The target is a MerR family transcriptional regulator from Priestia megaterium.

Target sequence: MSEVKLGQEPAYWTGEVAKKLEISDSTLRKWCIQLEASGYKFIKGENDSRAFTDHDLKALQLFKQLVKVQRKTKETACLEVVERYSIRTGAPPMQPAQMAVQAHEFKDKIDDMAQSLEEIKKQLNEQMEFNKKL

Starting minibinder: SRRKQRRFMRKFISLYIDYVEKQYGDDDDEKLIKAIRKALKKKDYKKLIKVADEIEKVMKVDLSEVKEAAELLLRMQ

Predicted starting complex, target first:
């Protein structure tokens, strides 16, 4: 396992973390991006690569449990991980409400369109019934 | 209009797949997500419904409304 020292604790790069979590590097990168959008802070090393601490590993293990075992949405998993693990950094995270608002608006639009689908179905059935009378 | 209705239903399917990918997708699902998007682009609604069935099994999501929209689009061809 490759280690990089970050002050007083060992740190790891993406490849080793992905192996520990039994996921691909690509999946891990996507999870980190989603967590950052929710306010989680990773330490960035050279070339903007992430350096992971043992604290970060625990946060990612929780994220994996929430999405893979409990089948929660990534939105919900991100909020829960940020709530439990971002206090260590001491800096206020980006508000989780901003990400939740964006996800709710997307889902609301989909739900509104699904309601309209029933109207389209009704109109098509009425057109077909009218055509039969001809 | 019927053209407007077709555009609406295709947009609905597209947005729904985007939501599913964002909230539930990972690398294991990439092939299936690509396949359903390709079927939508090609207006192959029979294949779209088949791939939606597989996505439901693999990803454990409900695509009933996607399949309904695809069935309506198929009837309008």

Every complex described here is a model, and its structure and binding outcome are both computed rather than measured.

## Design 1: D27L

True or false: D27L, in the binder's second helix, strengthens binding. False; predicted binding gets much weaker.

In the starting design, D27 hydrogen-bonds to the target's S24 and T27 and forms a salt bridge with its K30. Leucine can do neither, and the variant has no reliable modelled placement on the target. A greasy side chain probably suits this polar patch poorly. The starting design remains the incumbent, the best so far, on which the next mutation is made.

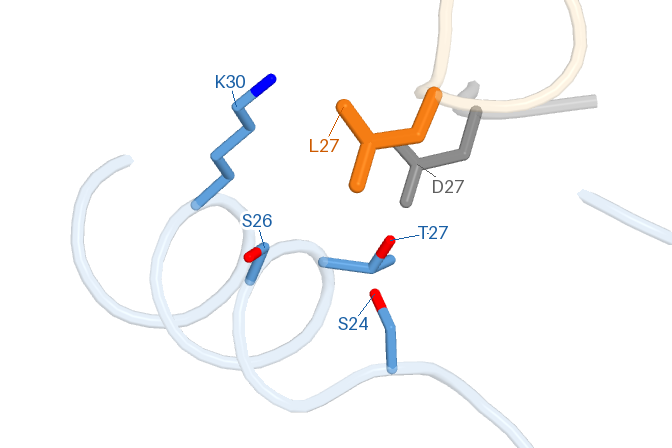
D27L beside target S24, S26, T27 and K30, with the old side chain in gray, the new one in orange and target residues in blue. In every panel, a dashed line is a polar contact in that particular model; some don't hold up in repeat predictions, and the text doesn't count them.

## Design 2: F8W

Does F8W, in helix 1, make the binder less effective? Yes, it is predicted to bind less well.

F8 rests against the target's M113, S116 and I120. Tryptophan keeps these and adds L117, but farther along the helix the binder's K11 loses target M113, and its L15 loses target F106 and K109. The larger ring may nudge its neighbours out of place. F8 stays.

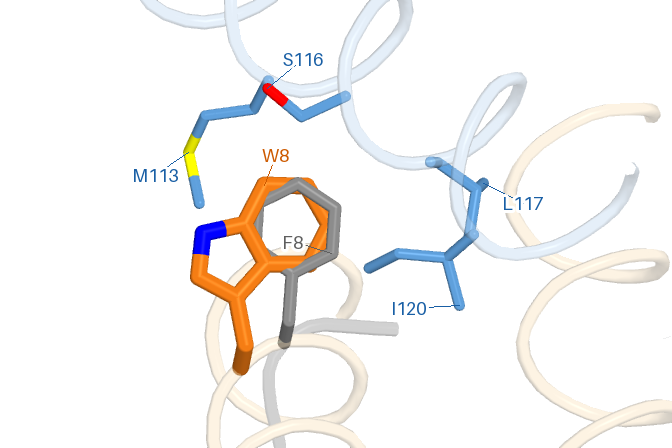
F8W with target M113, S116, L117 and I120.

## Design 3: Y16W and D28E

Is the variant with Y16W and D28E a stronger or weaker binder than the incumbent? Stronger, by prediction.

In helix 1, Y16 touches target I110, while tryptophan also reaches K107. In helix 2, D28 has no consistent partner, but the longer glutamate forms a salt bridge with target K68. The binder's F12 and L15 also gain contact with target I110. Either mutation could be responsible, and both enter the new incumbent.

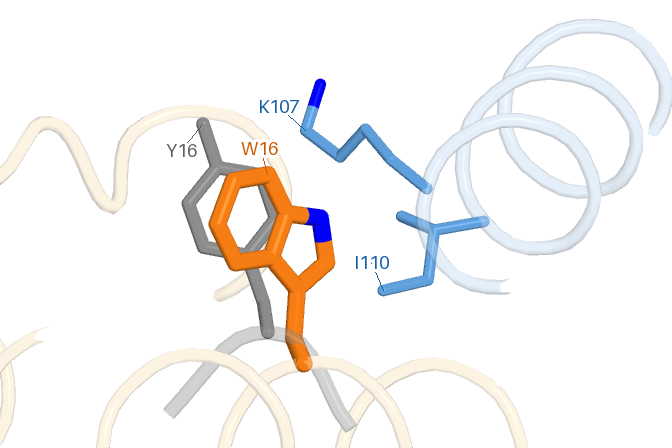
Y16W with target K107 and I110.

## Design 4: D26I

True or false: D26I, in the loop after the binder's first helix, improves binding. False; modelled binding weakens.

The incumbent's D26 pairs with the target's K68 and K74, hydrogen-bonds to W31 and touches T27. Isoleucine merely leans on target K68 and R71, and the binder's Q23 loses a hydrogen bond to the backbone of target K74. This positively charged patch appears to want an acid, so D26 is retained.

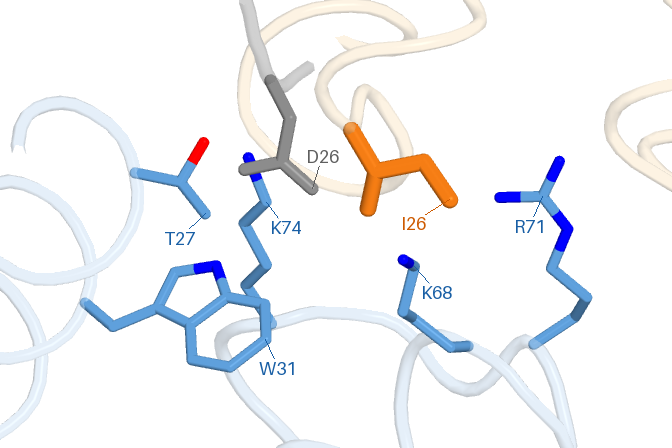
D26I among target T27, W31, K68, R71 and K74.

## Design 5: D27S

Does D27S leave the binder less effective? No; it is predicted to be about equally effective.

Serine still touches target S26 but gives up aspartate's hydrogen bonds and its salt bridge to target K30. Meanwhile, the backbone of binder G25 bonds to that lysine, and binder E28 trades its bridge with target K68 for a hydrogen bond to target S24. These changes may roughly cancel. A small polar residue is tolerated where leucine is not, but the incumbent stands.

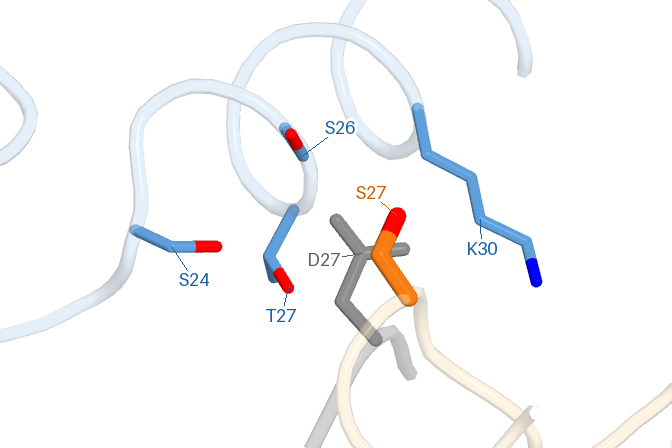
D27S with target S24, S26, T27 and K30.

## Design 6: E28R and E68P

Do E28R and E68P together give a stronger or weaker binder? A far weaker one, according to the prediction.

In the incumbent, E28 forms a salt bridge with target K68, and E68, in helix 4, forms one with target K121. The variant cannot be placed with confidence, so its contacts are unknown. Arginine reverses a charge next to a lysine, while proline removes a charge and tends to break helices. Either could do the damage, and neither is kept.

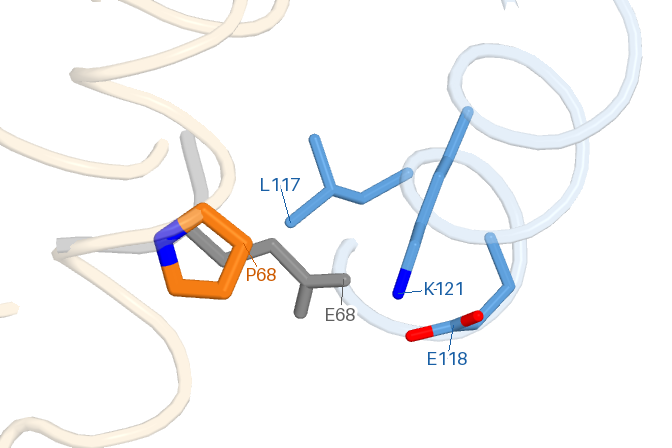
E68P, with the variant laid onto the earlier design's pose, near target L117, E118 and K121.

## Design 7: K22L and D27S

True or false: combining K22L with D27S strengthens binding. True, predicted binding improves.

K22, near the end of helix 1, only grazes target K74. Leucine instead nestles against the target's M99, Q102, A103 and F106, a largely hydrophobic surface. Binder D18 also gains contact with target F106, and binder Q23 adds a hydrogen bond to target E75. S27 again touches target S26 and leaves target K30 to the backbone of binder G25.

Since D27S alone makes little difference to the same incumbent, K22L is the likely source of the gain. Both mutations are carried forward.

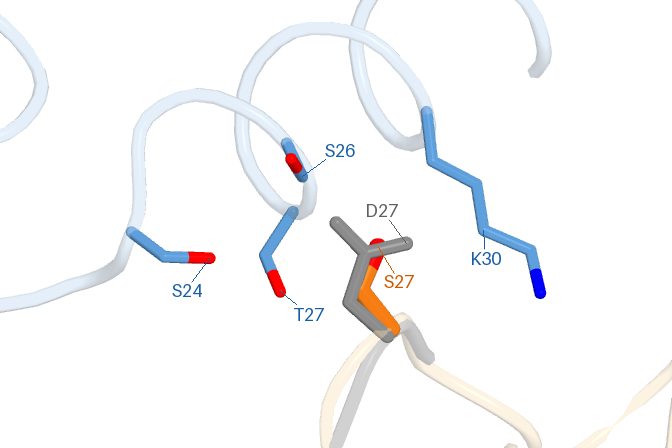
D27S beside target S24, S26, T27 and K30.

## Design 8: E28H and E65D

Do E28H and E65D render the binder less effective? Yes, much less so in the prediction.

E28 now hydrogen-bonds to the target's S24 and T27, while E65, in the binder's helix 4, only brushes target I110, A114 and L117. No dependable arrangement emerges for the variant. Histidine may disrupt the polar contacts, and aspartate favors helices less than glutamate does, but their effects cannot be separated. Both are dropped.

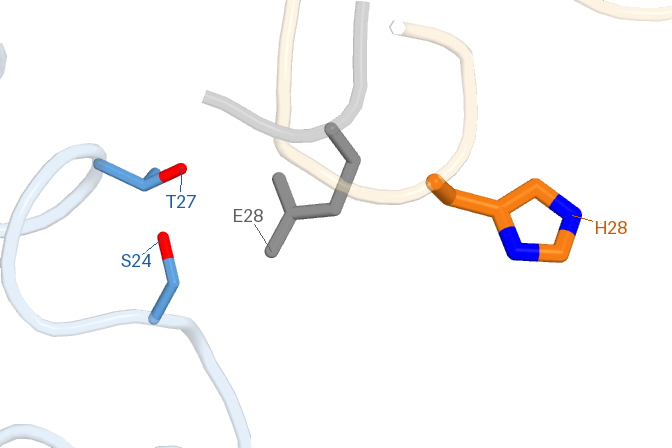
E28H with target S24 and T27.

## Design 9: Q23N and S27D

Is the variant with Q23N and S27D stronger or weaker than the incumbent? Its computed binding is far weaker.

Q23, at the end of the binder's helix 1, touches target T73 and A103 and hydrogen-bonds with K74 and E75. Asparagine, one carbon shorter, keeps only the T73 contact and the backbone-to-backbone bond with K74. Restoring D27 recovers the salt bridge to target K30, but the binder's G25 and E28 lose their bonds to target K30 and S24, respectively.

Aspartate and serine perform alike in design 5, which points toward Q23N, though it is not tested alone. The incumbent holds.

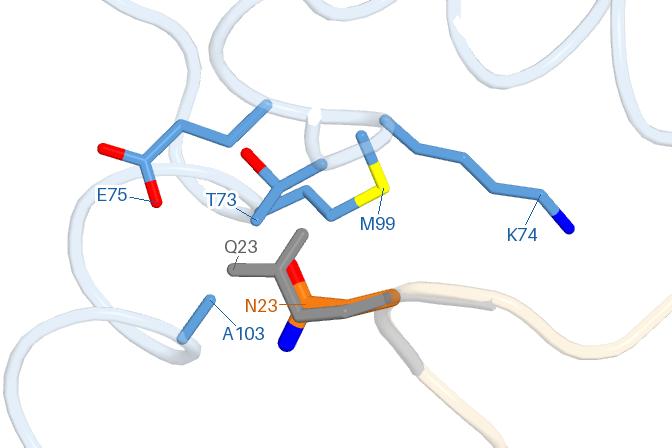
Q23N with target T73, K74, E75, M99 and A103.

## Design 10: L15I

True or false: L15I, in the middle of helix 1, tightens binding. True, modelled binding gets stronger.

Leucine lies against the target's F106, K109 and I110, and isoleucine keeps only K109 and I110. The contacts do not explain the gain, although branching nearer the backbone might fit this spot better. I15 joins the incumbent.

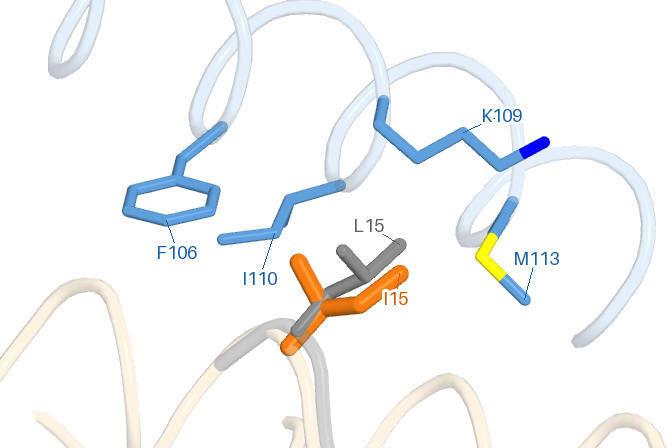
L15I with target F106, K109, I110 and M113.

## Design 11: F8Y and L72F

Do F8Y and L72F make the binder less effective? Yes, predicted binding falls sharply.

The binder shifts on the target. Its position 8 leaves target M113, S116 and I120 for Q123 and L124, and its Q5 and M9 lose contacts. In helix 4, L72 sits against target L117, K121 and L124, whereas phenylalanine finds no lasting partner. Extra bulk at either position could displace the binder, and neither mutation is kept.

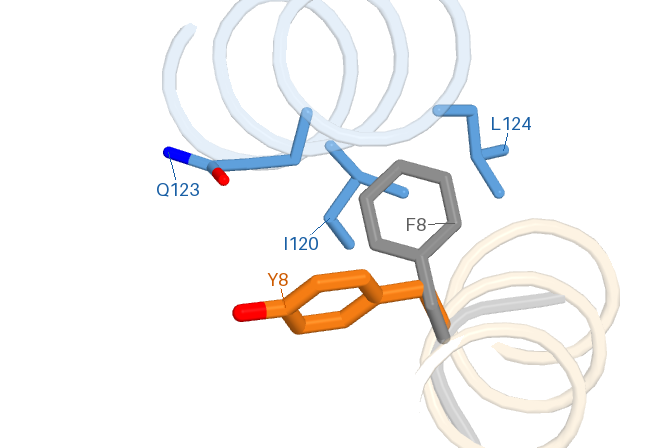
F8Y, with the old binder laid onto the new pose, near target I120, Q123 and L124.

## Design 12: W16Y and E68T

Is the binder stronger or weaker with W16Y and E68T? Weaker, the prediction says.

Tyrosine touches target I110 just as tryptophan does. Threonine removes E68's like-charge encounter with target E118, but also its salt bridge to target K121. Binder L72 loses target L117, although binder F8 picks it up. The lost bridge may outweigh the relief from repulsion, but the smaller ring at position 16 could also contribute. The incumbent is unchanged.

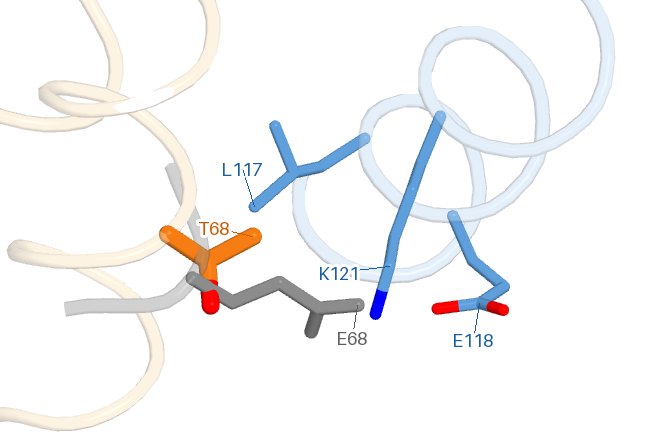
E68T with target L117, E118 and K121.

## Design 13: Y19R

True or false: Y19R, in helix 1, strengthens binding. False; binding is expected to weaken.

Y19 lies across the target's F106, K107 and I110. Arginine loses the K107 contact, and binder Q23 loses a hydrogen bond to target E75. An aromatic ring probably suits this hydrophobic patch better than a positive charge beside a lysine. Y19 stays.

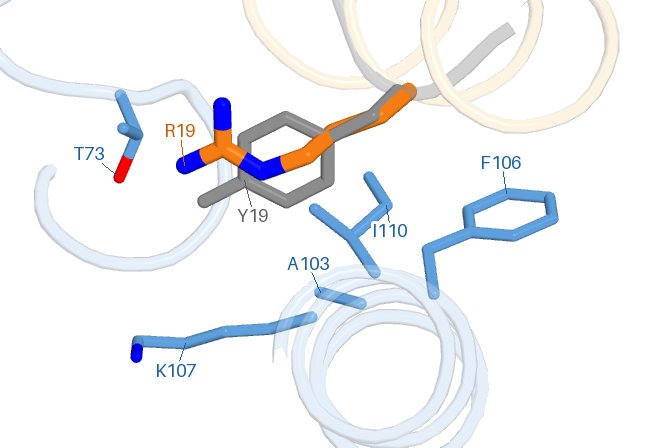
Y19R with target T73, A103, F106, K107 and I110.

## Design 14: F8Y and W16Y

Do F8Y and W16Y leave the binder less effective? Yes, its computed binding is weaker.

Y8 gains a hydrogen bond to target S116 but loses phenylalanine's contact with target I120. Y16 still touches target I110, while binder L72 again loses target L117. The new bond may not repay the lost hydrophobic contact, though neither mutation is isolated here. Both are set aside.

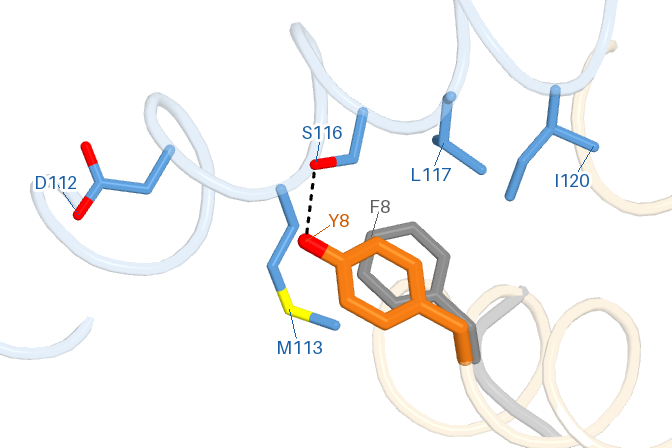
F8Y with target D112, M113, S116, L117 and I120.

## Design 15: W16Y and L72F

Is the variant with W16Y and L72F stronger or weaker than the incumbent? Far weaker, as modelled.

The binder moves again. Its position 16 passes from target I110 to L117, and its position 72 leaves target L117, K121 and L124 for M128. Binder Q5 loses its hold on target I120 and Q123. The resemblance to design 11 casts suspicion on the shared L72F, and the incumbent remains.

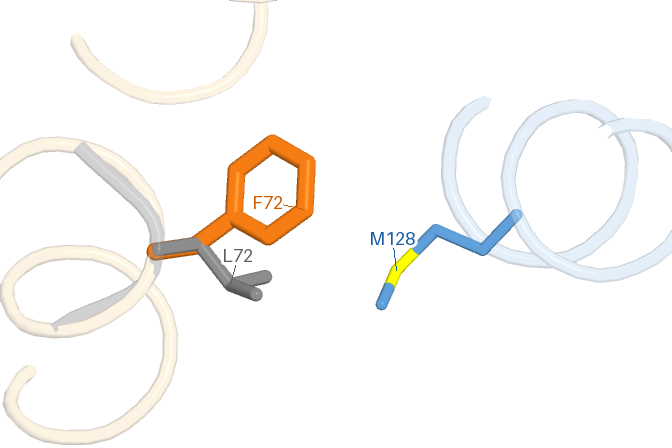
L72F, with the old binder laid onto the new pose, near target M128.

## Design 16: L72F

True or false: L72F by itself improves binding. False; predicted binding gets much weaker.

Phenylalanine loses leucine's contacts with target L117, K121 and L124 and forms no stable replacements. Helix 1 slides as well, bringing the binder's I15 and W16 onto target L117. L72F alone is thus enough to shift the modelled complex, probably because the ring cannot fit where leucine does. L72 stays.

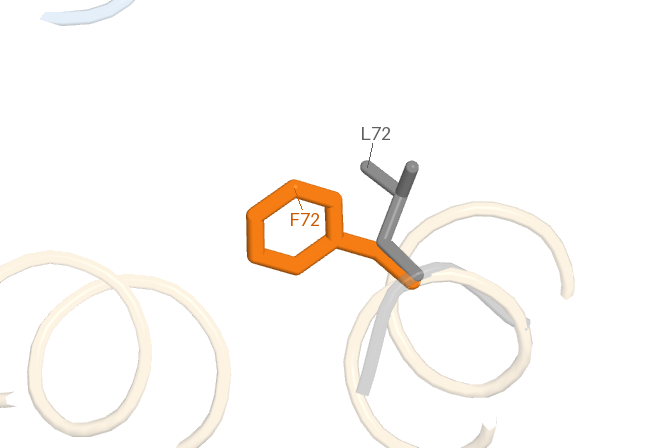
L72F, with the old binder laid onto the new pose and no target residue close enough to be drawn.

## What the target wants

The best overall is design 10, which carries L15I, Y16W, K22L, D27S and D28E. It is predicted to bind far better than the starting design, with a confidently modelled interface.

Final sequence: SRRKQRRFMRKFISIWIDYVELQYGDSEDEKLIKAIRKALKKKDYKKLIKVADEIEKVMKVDLSEVKEAAELLLRMQ

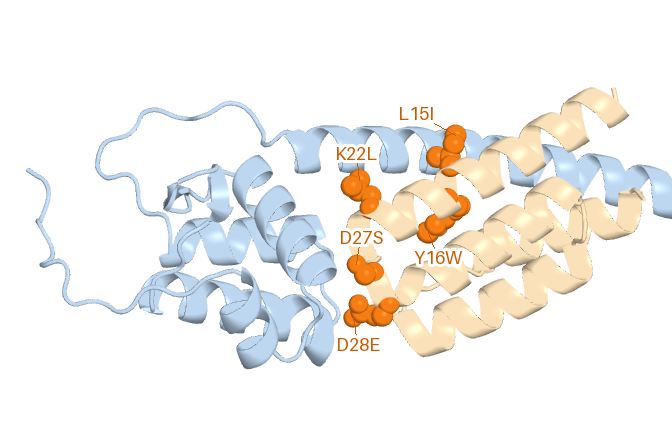
The whole final complex, with the target in pale blue, the binder in pale orange and side chains that differ from the start as orange spheres.

The predictions favor a hydrophobic stripe along the binder's helix 1, made of F8, M9, F12, I15, W16, Y19 and L22, facing the target's helical stretch from M99 to I120. Helix 4 supports it with leucine at 72 and a glutamate at 68 that pairs with target K121. Fit seems to matter more than size: isoleucine is preferred to leucine at 15, while tryptophan at 8, arginine at 19 and especially phenylalanine at 72 are disfavored. Tyrosine at 8 and a return to tyrosine at 16 also fare poorly, though neither is tested alone.

Around the binder's first loop, the predictions favor polar side chains. These include glutamine at 23 to reach the target's backbone, aspartate at 26 for target K68 and K74, serine or aspartate at 27, and probably glutamate at 28. They argue against greasy residues at 26 and 27 and, less certainly because the evidence comes from paired mutations, against shortening Q23 or putting proline in helix 4.